# Editing a minibinder against a Halobacterium methyltransferase

The target is a methyltransferase from Halobacterium sp. CBA1126, or possibly one domain of it.

Target sequence: MSEDLASRRGTETTVYQPSEDSLLLAEAAVGEVGQRARVLDVGTGSGYVAATVADEAGASVVASDLNPFACAQARDRGVPVVRADLTAAFRADVFDAVLFNPPYLPRDEDAARDDWMEVALSGGETGREVVEPFLDDVGRVLAPDGFVLLLVSTLTGVDEVVEYAGDRGFSAAAVREESHSFETLTVLKLWNN

Starting binder sequence: MEFVLKFKFENQDDAFFAIMLIDEFLDKEFKKNGIDPEDVDVDIFANGNNLKVSLRSKDDDDDDELEEILEKLQEYLDEELKKRNQ

Structure prediction before any mutation:
Amino acid sequence: MSEDLASRRGTETTVYQPSEDSLLLAEAAVGEVGQRARVLDVGTGSGYVAATVADEAGASVVASDLNPFACAQARDRGVPVVRADLTAAFRADVFDAVLFNPPYLPRDEDAARDDWMEVALSGGETGREVVEPFLDDVGRVLAPDGFVLLLVSTLTGVDEVVEYAGDRGFSAAAVREESHSFETLTVLKLWNN
Amino acid sequence: MEFVLKFKFENQDDAFFAIMLIDEFLDKEFKKNGIDPEDVDVDIFANGNNLKVSLRSKDDDDDDELEEILEKLQEYLDEELKKRNQ
């Protein structure tokens, strides 16, 4: 899956498009999120996950992305959208659920780019350089009994992500898993007691 | 030309409520005014209880309409917040 997006370097696409990881996260979110829940879809890209959760679970979903082209595409899909960096723009105790499909491909510096597609794909040298700052702050914006649904690839290192989240006080459970040729995709549910 | 409207809300609930309304309001106003949404760059920035809404027409022909739409947005959000907080 991620190989297909990497092979599309040089296309005119400036927004990460829905793929197997987005589908898996959306399925997990629809199963976990109740009606009237306040939901944040961080790094929304095209808005697919946000729109699916709003439509199928009946939740109040806000999409967010740092990329203005992603915000425009998500807005065209009919989702409320704010331009924001991860969770920093939001105050404490706002969301019943936060959804995140982070960039997770380890960066190849010889192939790296300084455009919005590179931001959408690269998780830095380890594949976790976006996930870790997210986990540092997300607990703050969760309402009581709120949780995170985080898409993680084996390419990122699921055990490393779980350990990092645990250091931040999160309990973790895998709620969905899907195996593909070069990776297993896992949706982790994270919550703080 | 870019037109900007800034909001400061009293609390998180009001800010969230406003975020849920802005895009639908703008879509309706663009249709009413014959403005193609693809001709307008829309950005909504959040920072705590503050929002900034930015509208920029790509060809500047809609400047008067965009300014009027933002004024209506201010009035609309004020009215909706009053109803909610009753």

All structures and binding outcomes here are computed predictions, not measurements.

## The binder's first helix and a nearby loop

The first mutant carries F16T, in the binder's first helix. In the starting design, which is the initial baseline, F16 rests against target R38, S60, V62 and F95.

This mutant is predicted to bind more weakly, and the edit is dropped. The binder shifts on the target, with T16 lying against target R91 and hydrogen bonding to the backbone of A89 and R91. Binder I19 and M20 lose their contacts with target V62 and S60, and binder D13 loses its salt bridge to target R38. Threonine is probably too small and polar to replace an aromatic ring on this largely hydrophobic patch.

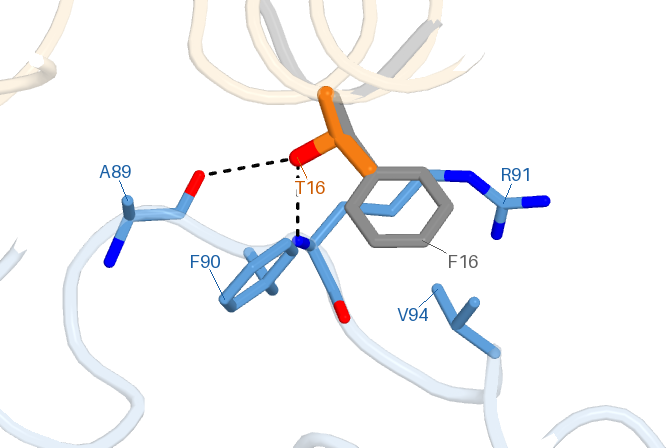
F16T near target A89, F90, R91 and V94, with the old binder laid onto the new pose, the old side chain in gray, the new one in orange and target residues in blue. In every panel, a dashed line is a polar contact in that particular model; only those that persist from model to model count as bonds in the text.

The next edit is A15Q, one position earlier in the same helix. Binder A15 has no consistent contact with the target.

The calculation favors this mutant, and it becomes the baseline. Q15 hydrogen bonds to the backbone of target A89 and R91 and lies against F90 and R91. Binder F16 also reaches target V94, although the salt bridge from binder D13 to target R38 disappears. Glutamine seems to have the length and the amide group needed to engage this loop's backbone while F16 stays on its patch.

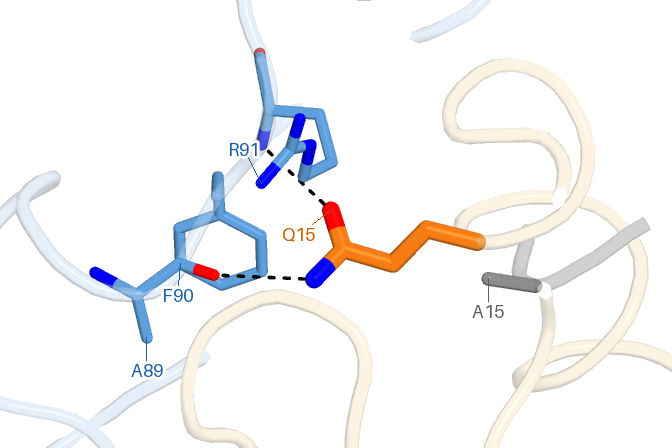
A15Q beside target A89, F90 and R91.

Q15A and G48D come together in the following mutant. Binder Q15 holds the target loop from A89 to R91, while G48, in a binder loop, makes a backbone hydrogen bond with target A89.

The pair is predicted to bind much more weakly, so the baseline keeps Q15 and G48. A15 has none of the glutamine's contacts, and binder F16 lets go of target V94. D48 retains the backbone bond to target A89 and leans on R91. Given the previous mutant, removing Q15 likely accounts for part of the loss. The aspartate may add to it, but G48D is not tested alone.

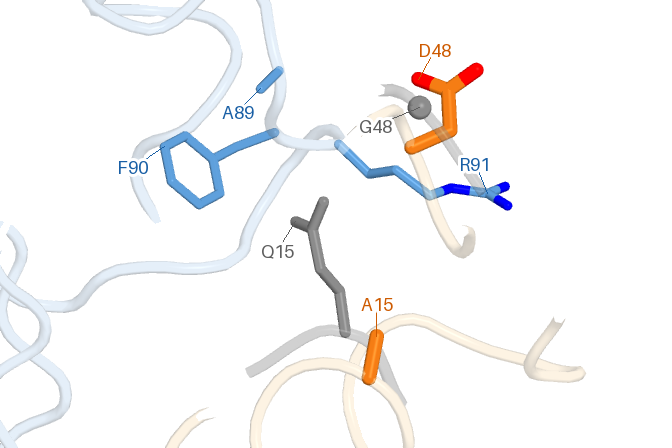
G48D and Q15A with target A89, F90 and R91.

## The binder's strands and loops

V42I adds a carbon to a side chain in the binder's second strand. V42 sits against R75, which belongs to a target helix.

The mutant ranks about the same as the baseline and is not kept. I42 still touches target R75 and hydrogen bonds to it through its own backbone, while binder D23 loses its salt bridge to that arginine. The two changes may offset each other.

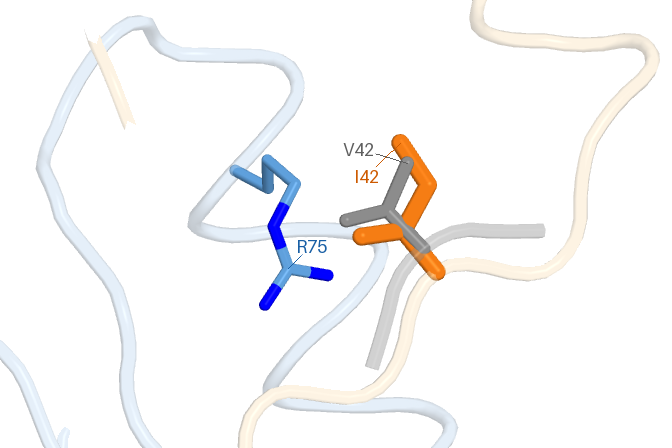
V42I next to target R75.

In the binder's third strand, the edit is S54V. S54 makes no lasting contact with the target.

Predicted binding strengthens, and V54 joins the baseline. The valine does not contact the target either. Backbone hydrogen bonds from binder A46 to target R83 and from binder G48 to target A89 are lost, while binder K52 no longer sits near the like charge of target R83. These contacts do not clearly explain the gain. One possibility is that valine, which suits β-strands better than serine, steadies the binder's own fold.

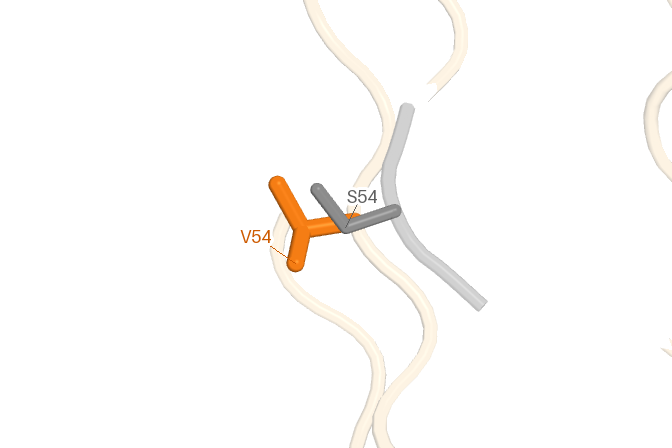
S54V, with no target residue close enough to be drawn.

N11P and G48P place prolines in two binder loops. N11 has no regular partner on the target, and G48 now only grazes target A89 and R91.

This mutant is predicted to bind more tightly, and both prolines are carried forward. The backbones of P11 and P48 each hydrogen bond to target R91. So do those of binder E10 and D13, and binder F9 settles against the same arginine, while binder Q12 gives up its hydrogen bond to it. Proline restricts backbone motion and may hold the loops with their carbonyl oxygens facing the positive side chain. Since the edits arrive together, neither can be given the credit.

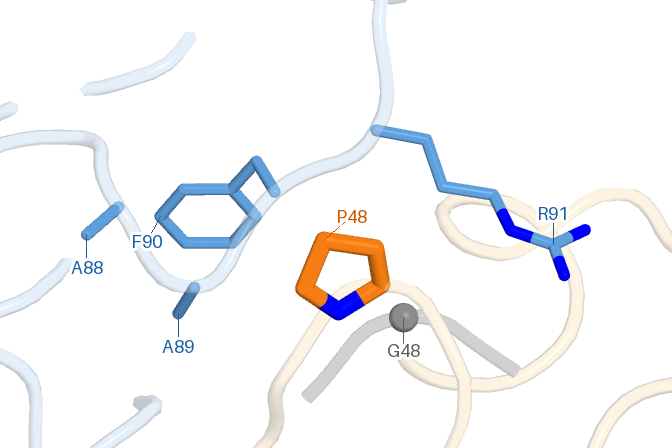
G48P beside target A88, A89, F90 and R91.

E38K reverses a charge in another binder loop. Binder E38 has no persistent contact with the target.

The calculation shows no real preference, and the baseline stays as it is. Binder K38 forms a salt bridge with target D76. An ion pair at the edge of an interface competes with water and constrains a flexible side chain, which may be why this one adds so little.

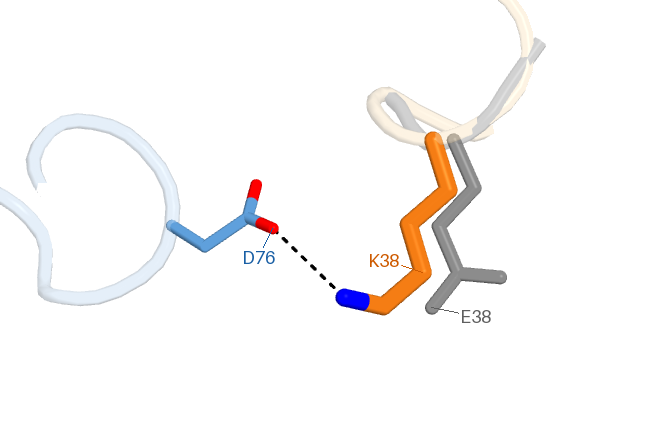
E38K with target D76.

The next mutant combines F9D, in a binder loop, with A46Y, in the second strand. F9 lies against target R91, and A46 only brushes target V82 and A89.

It ranks far worse, and both edits are discarded. D9 finds no stable contact, even though its charge is opposite to that of target R91. The backbone hydrogen bonds from binder E10 and D13 to that arginine vanish, as does the contact of binder I19 with target F90. Y46, for all its size, only skims target V82, R83 and A89. The aspartate may unsettle the loop around R91, or the tyrosine may fit poorly, and this mutant cannot separate the two.

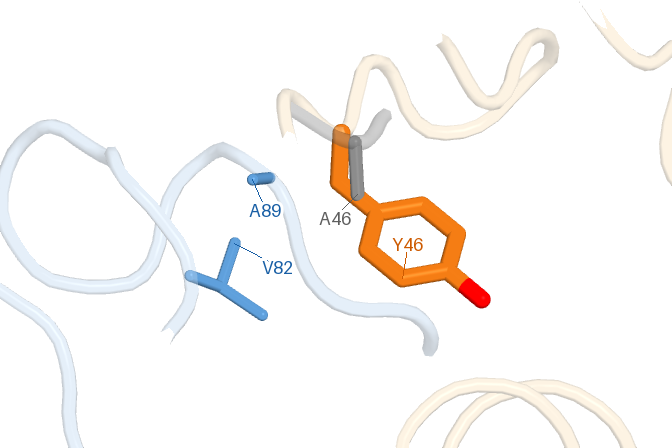
A46Y near target V82 and A89.

D43N removes a negative charge from the binder's second strand. D43 forms a salt bridge with target R83.

Predicted binding is essentially unchanged, so D43 remains. N43 makes only glancing contact with target P68 and R83, and binder M20 slips off target S60. The salt bridge appears to be dispensable, perhaps because binder I44 next door already pairs with R83 backbone to backbone.

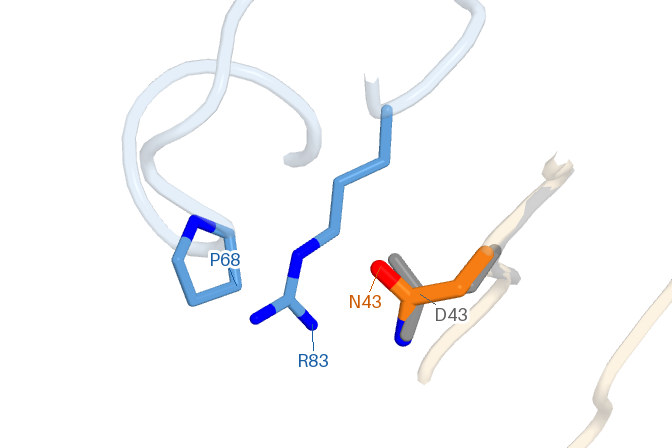
D43N near target P68 and R83.

## The binder's helices and second strand

D23F swaps a charge for an aromatic ring in the binder's first helix. D23 makes a salt bridge with target R75 and touches P80.

The mutant ranks level with the baseline and is set aside. F23 lies against target R75, P80 and V81, and binder M20 picks up a contact with target V62. The broader contact of the ring plausibly makes up for the missing salt bridge without exceeding it.

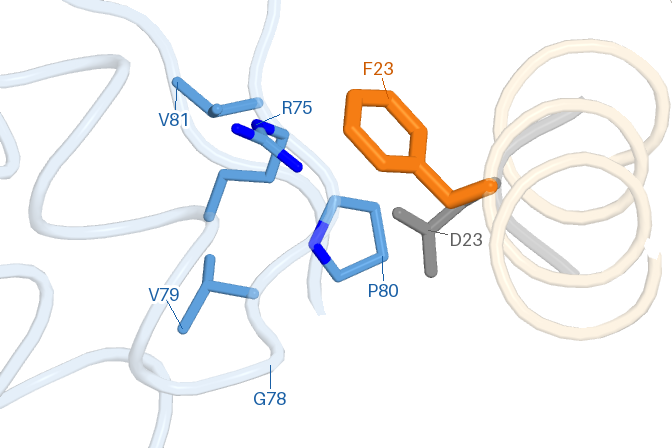
D23F among target R75, G78, V79, P80 and V81.

Another mutant pairs F9L with D23F. In the baseline, binder F9 rests on target R91, and binder D23 meets target R75 and P80.

The calculation neither favors nor disfavors the pair, and neither edit is adopted. L9 hydrogen bonds to target R91 through its backbone, F23 again covers target R75, P80 and V81, and binder M20 loses target S60. Because D23F is neutral alone, leucine seems an adequate substitute at position 9. The loop may be able to do without an aromatic ring there as long as the side chain stays hydrophobic.

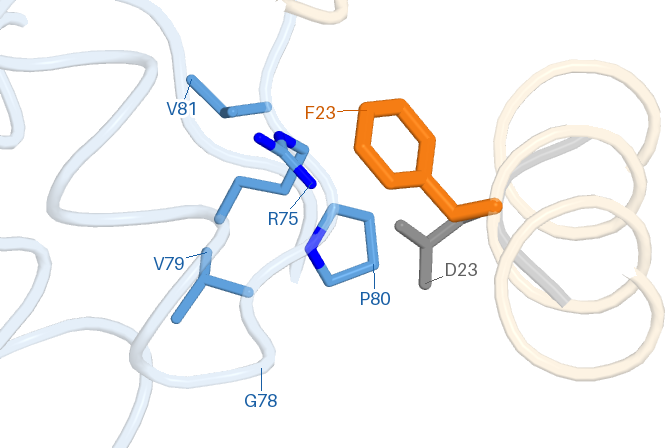
D23F, from the mutant that also carries F9L, with target R75, G78, V79, P80 and V81.

K28R and K83R exchange lysine for arginine in the binder's first and second helices. Neither lysine is in steady contact with the target.

Binding is predicted to be much the same, and the lysines stay. Neither new arginine engages the target, and binder M20 loses its contact with target S60. Swaps that preserve charge away from the interface would be expected to matter little.

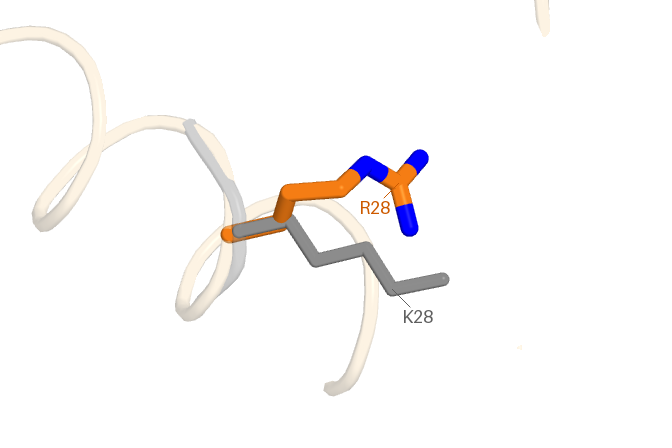
K28R, with no target residue near enough to be drawn.

F45L replaces an aromatic side chain in the binder's second strand with an aliphatic one. F45 lies along target R83.

The ranking hardly moves, and the baseline keeps F45. L45 also lies along target R83, while binder M20 and I44 lose their side-chain contacts with target S60 and V82. Either hydrophobic residue seems able to cover the arginine, so stacking of the ring against its charge is probably not essential.

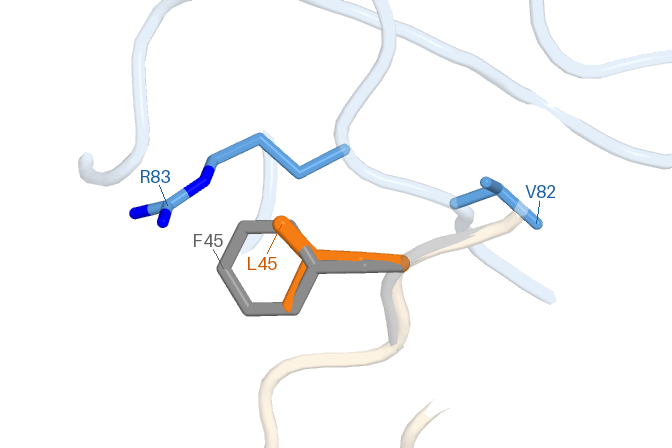
F45L beside target V82 and R83.

With D23H, the binder's first helix receives a polar ring. The baseline's D23 is paired with target R75 and touches P80.

This mutant is predicted to bind about as well as the baseline and is not retained. H23 hydrogen bonds to target R75 and to the backbone of V81, and it lies against R75, P80 and V81. Binder M20 trades target S60 for V62, binder P48 gains target A89, and binder I44 loses target V82. Aspartate, phenylalanine and histidine all rank alike here, which suggests that this site accepts several kinds of chemistry.

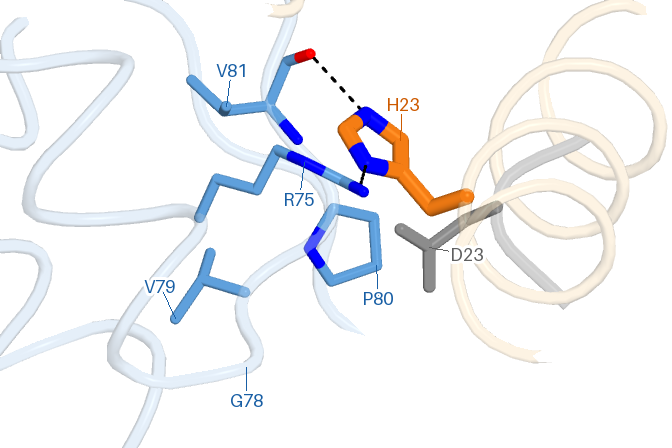
D23H among target R75, G78, V79, P80 and V81.

I44Y enlarges a side chain in the binder's second strand. I44 sits on target V82 and makes a backbone hydrogen bond with target R83.

No appreciable change in binding is predicted, and I44 stays. Y44 preserves both interactions and adds a hydrogen bond to target R75. Binder M20 gains target V62, but binder I19 is parted from target V82. The larger ring may be taking over surface that its neighbor already covered.

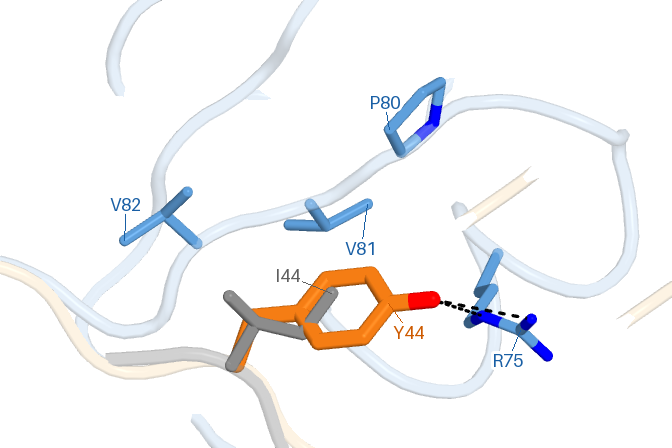
I44Y with target R75, P80, V81 and V82.

## The whole interface

The best design overall carries N11P, A15Q, G48P and S54V. It ranks far better than the starting binder, and its interface is predicted with confidence.

Final binder sequence: MEFVLKFKFEPQDDQFFAIMLIDEFLDKEFKKNGIDPEDVDVDIFANPNNLKVVLRSKDDDDDDELEEILEKLQEYLDEELKKRNQ

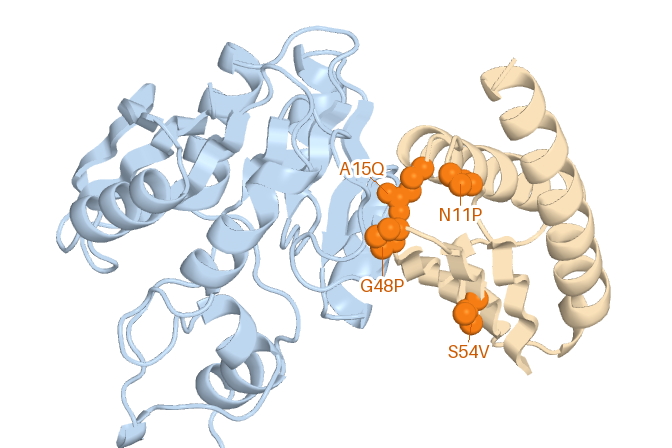
The whole final complex, with the target in pale blue, the binder in pale orange and the side chains that differ from the start as orange spheres.

The predictions favor a binder that covers the target's hydrophobic patch and also holds the loop from A89 to R91. On the patch, they favor a large hydrophobic side chain at binder position 16, where phenylalanine spans target R38, S60, V62, V94 and F95. Binder I19 and M20 extend that cover toward target V82, F90 and P80, though neither is varied here.

At the target loop, the predictions favor glutamine at binder position 15, which reaches the backbone of A89 and R91. They also favor binder loops that offer their own backbone to target R91, as seen with prolines at positions 11 and 48 together, alongside phenylalanine or leucine at position 9. Away from the interface, valine is preferred to serine at position 54.

The binder's second strand pairs with the backbone of target R83 at position 44, and hydrophobic residues of more than one shape serve at positions 42, 44 and 45. Position 23 is similarly permissive. Removing a salt bridge at position 23 or 43, or adding one at 38, leaves predicted binding about where it was.

The changes to avoid, according to the calculation, are a small polar residue such as threonine at position 16, a return to alanine at 15 (tested with aspartate at 48), and the combination of aspartate at 9 with tyrosine at 46.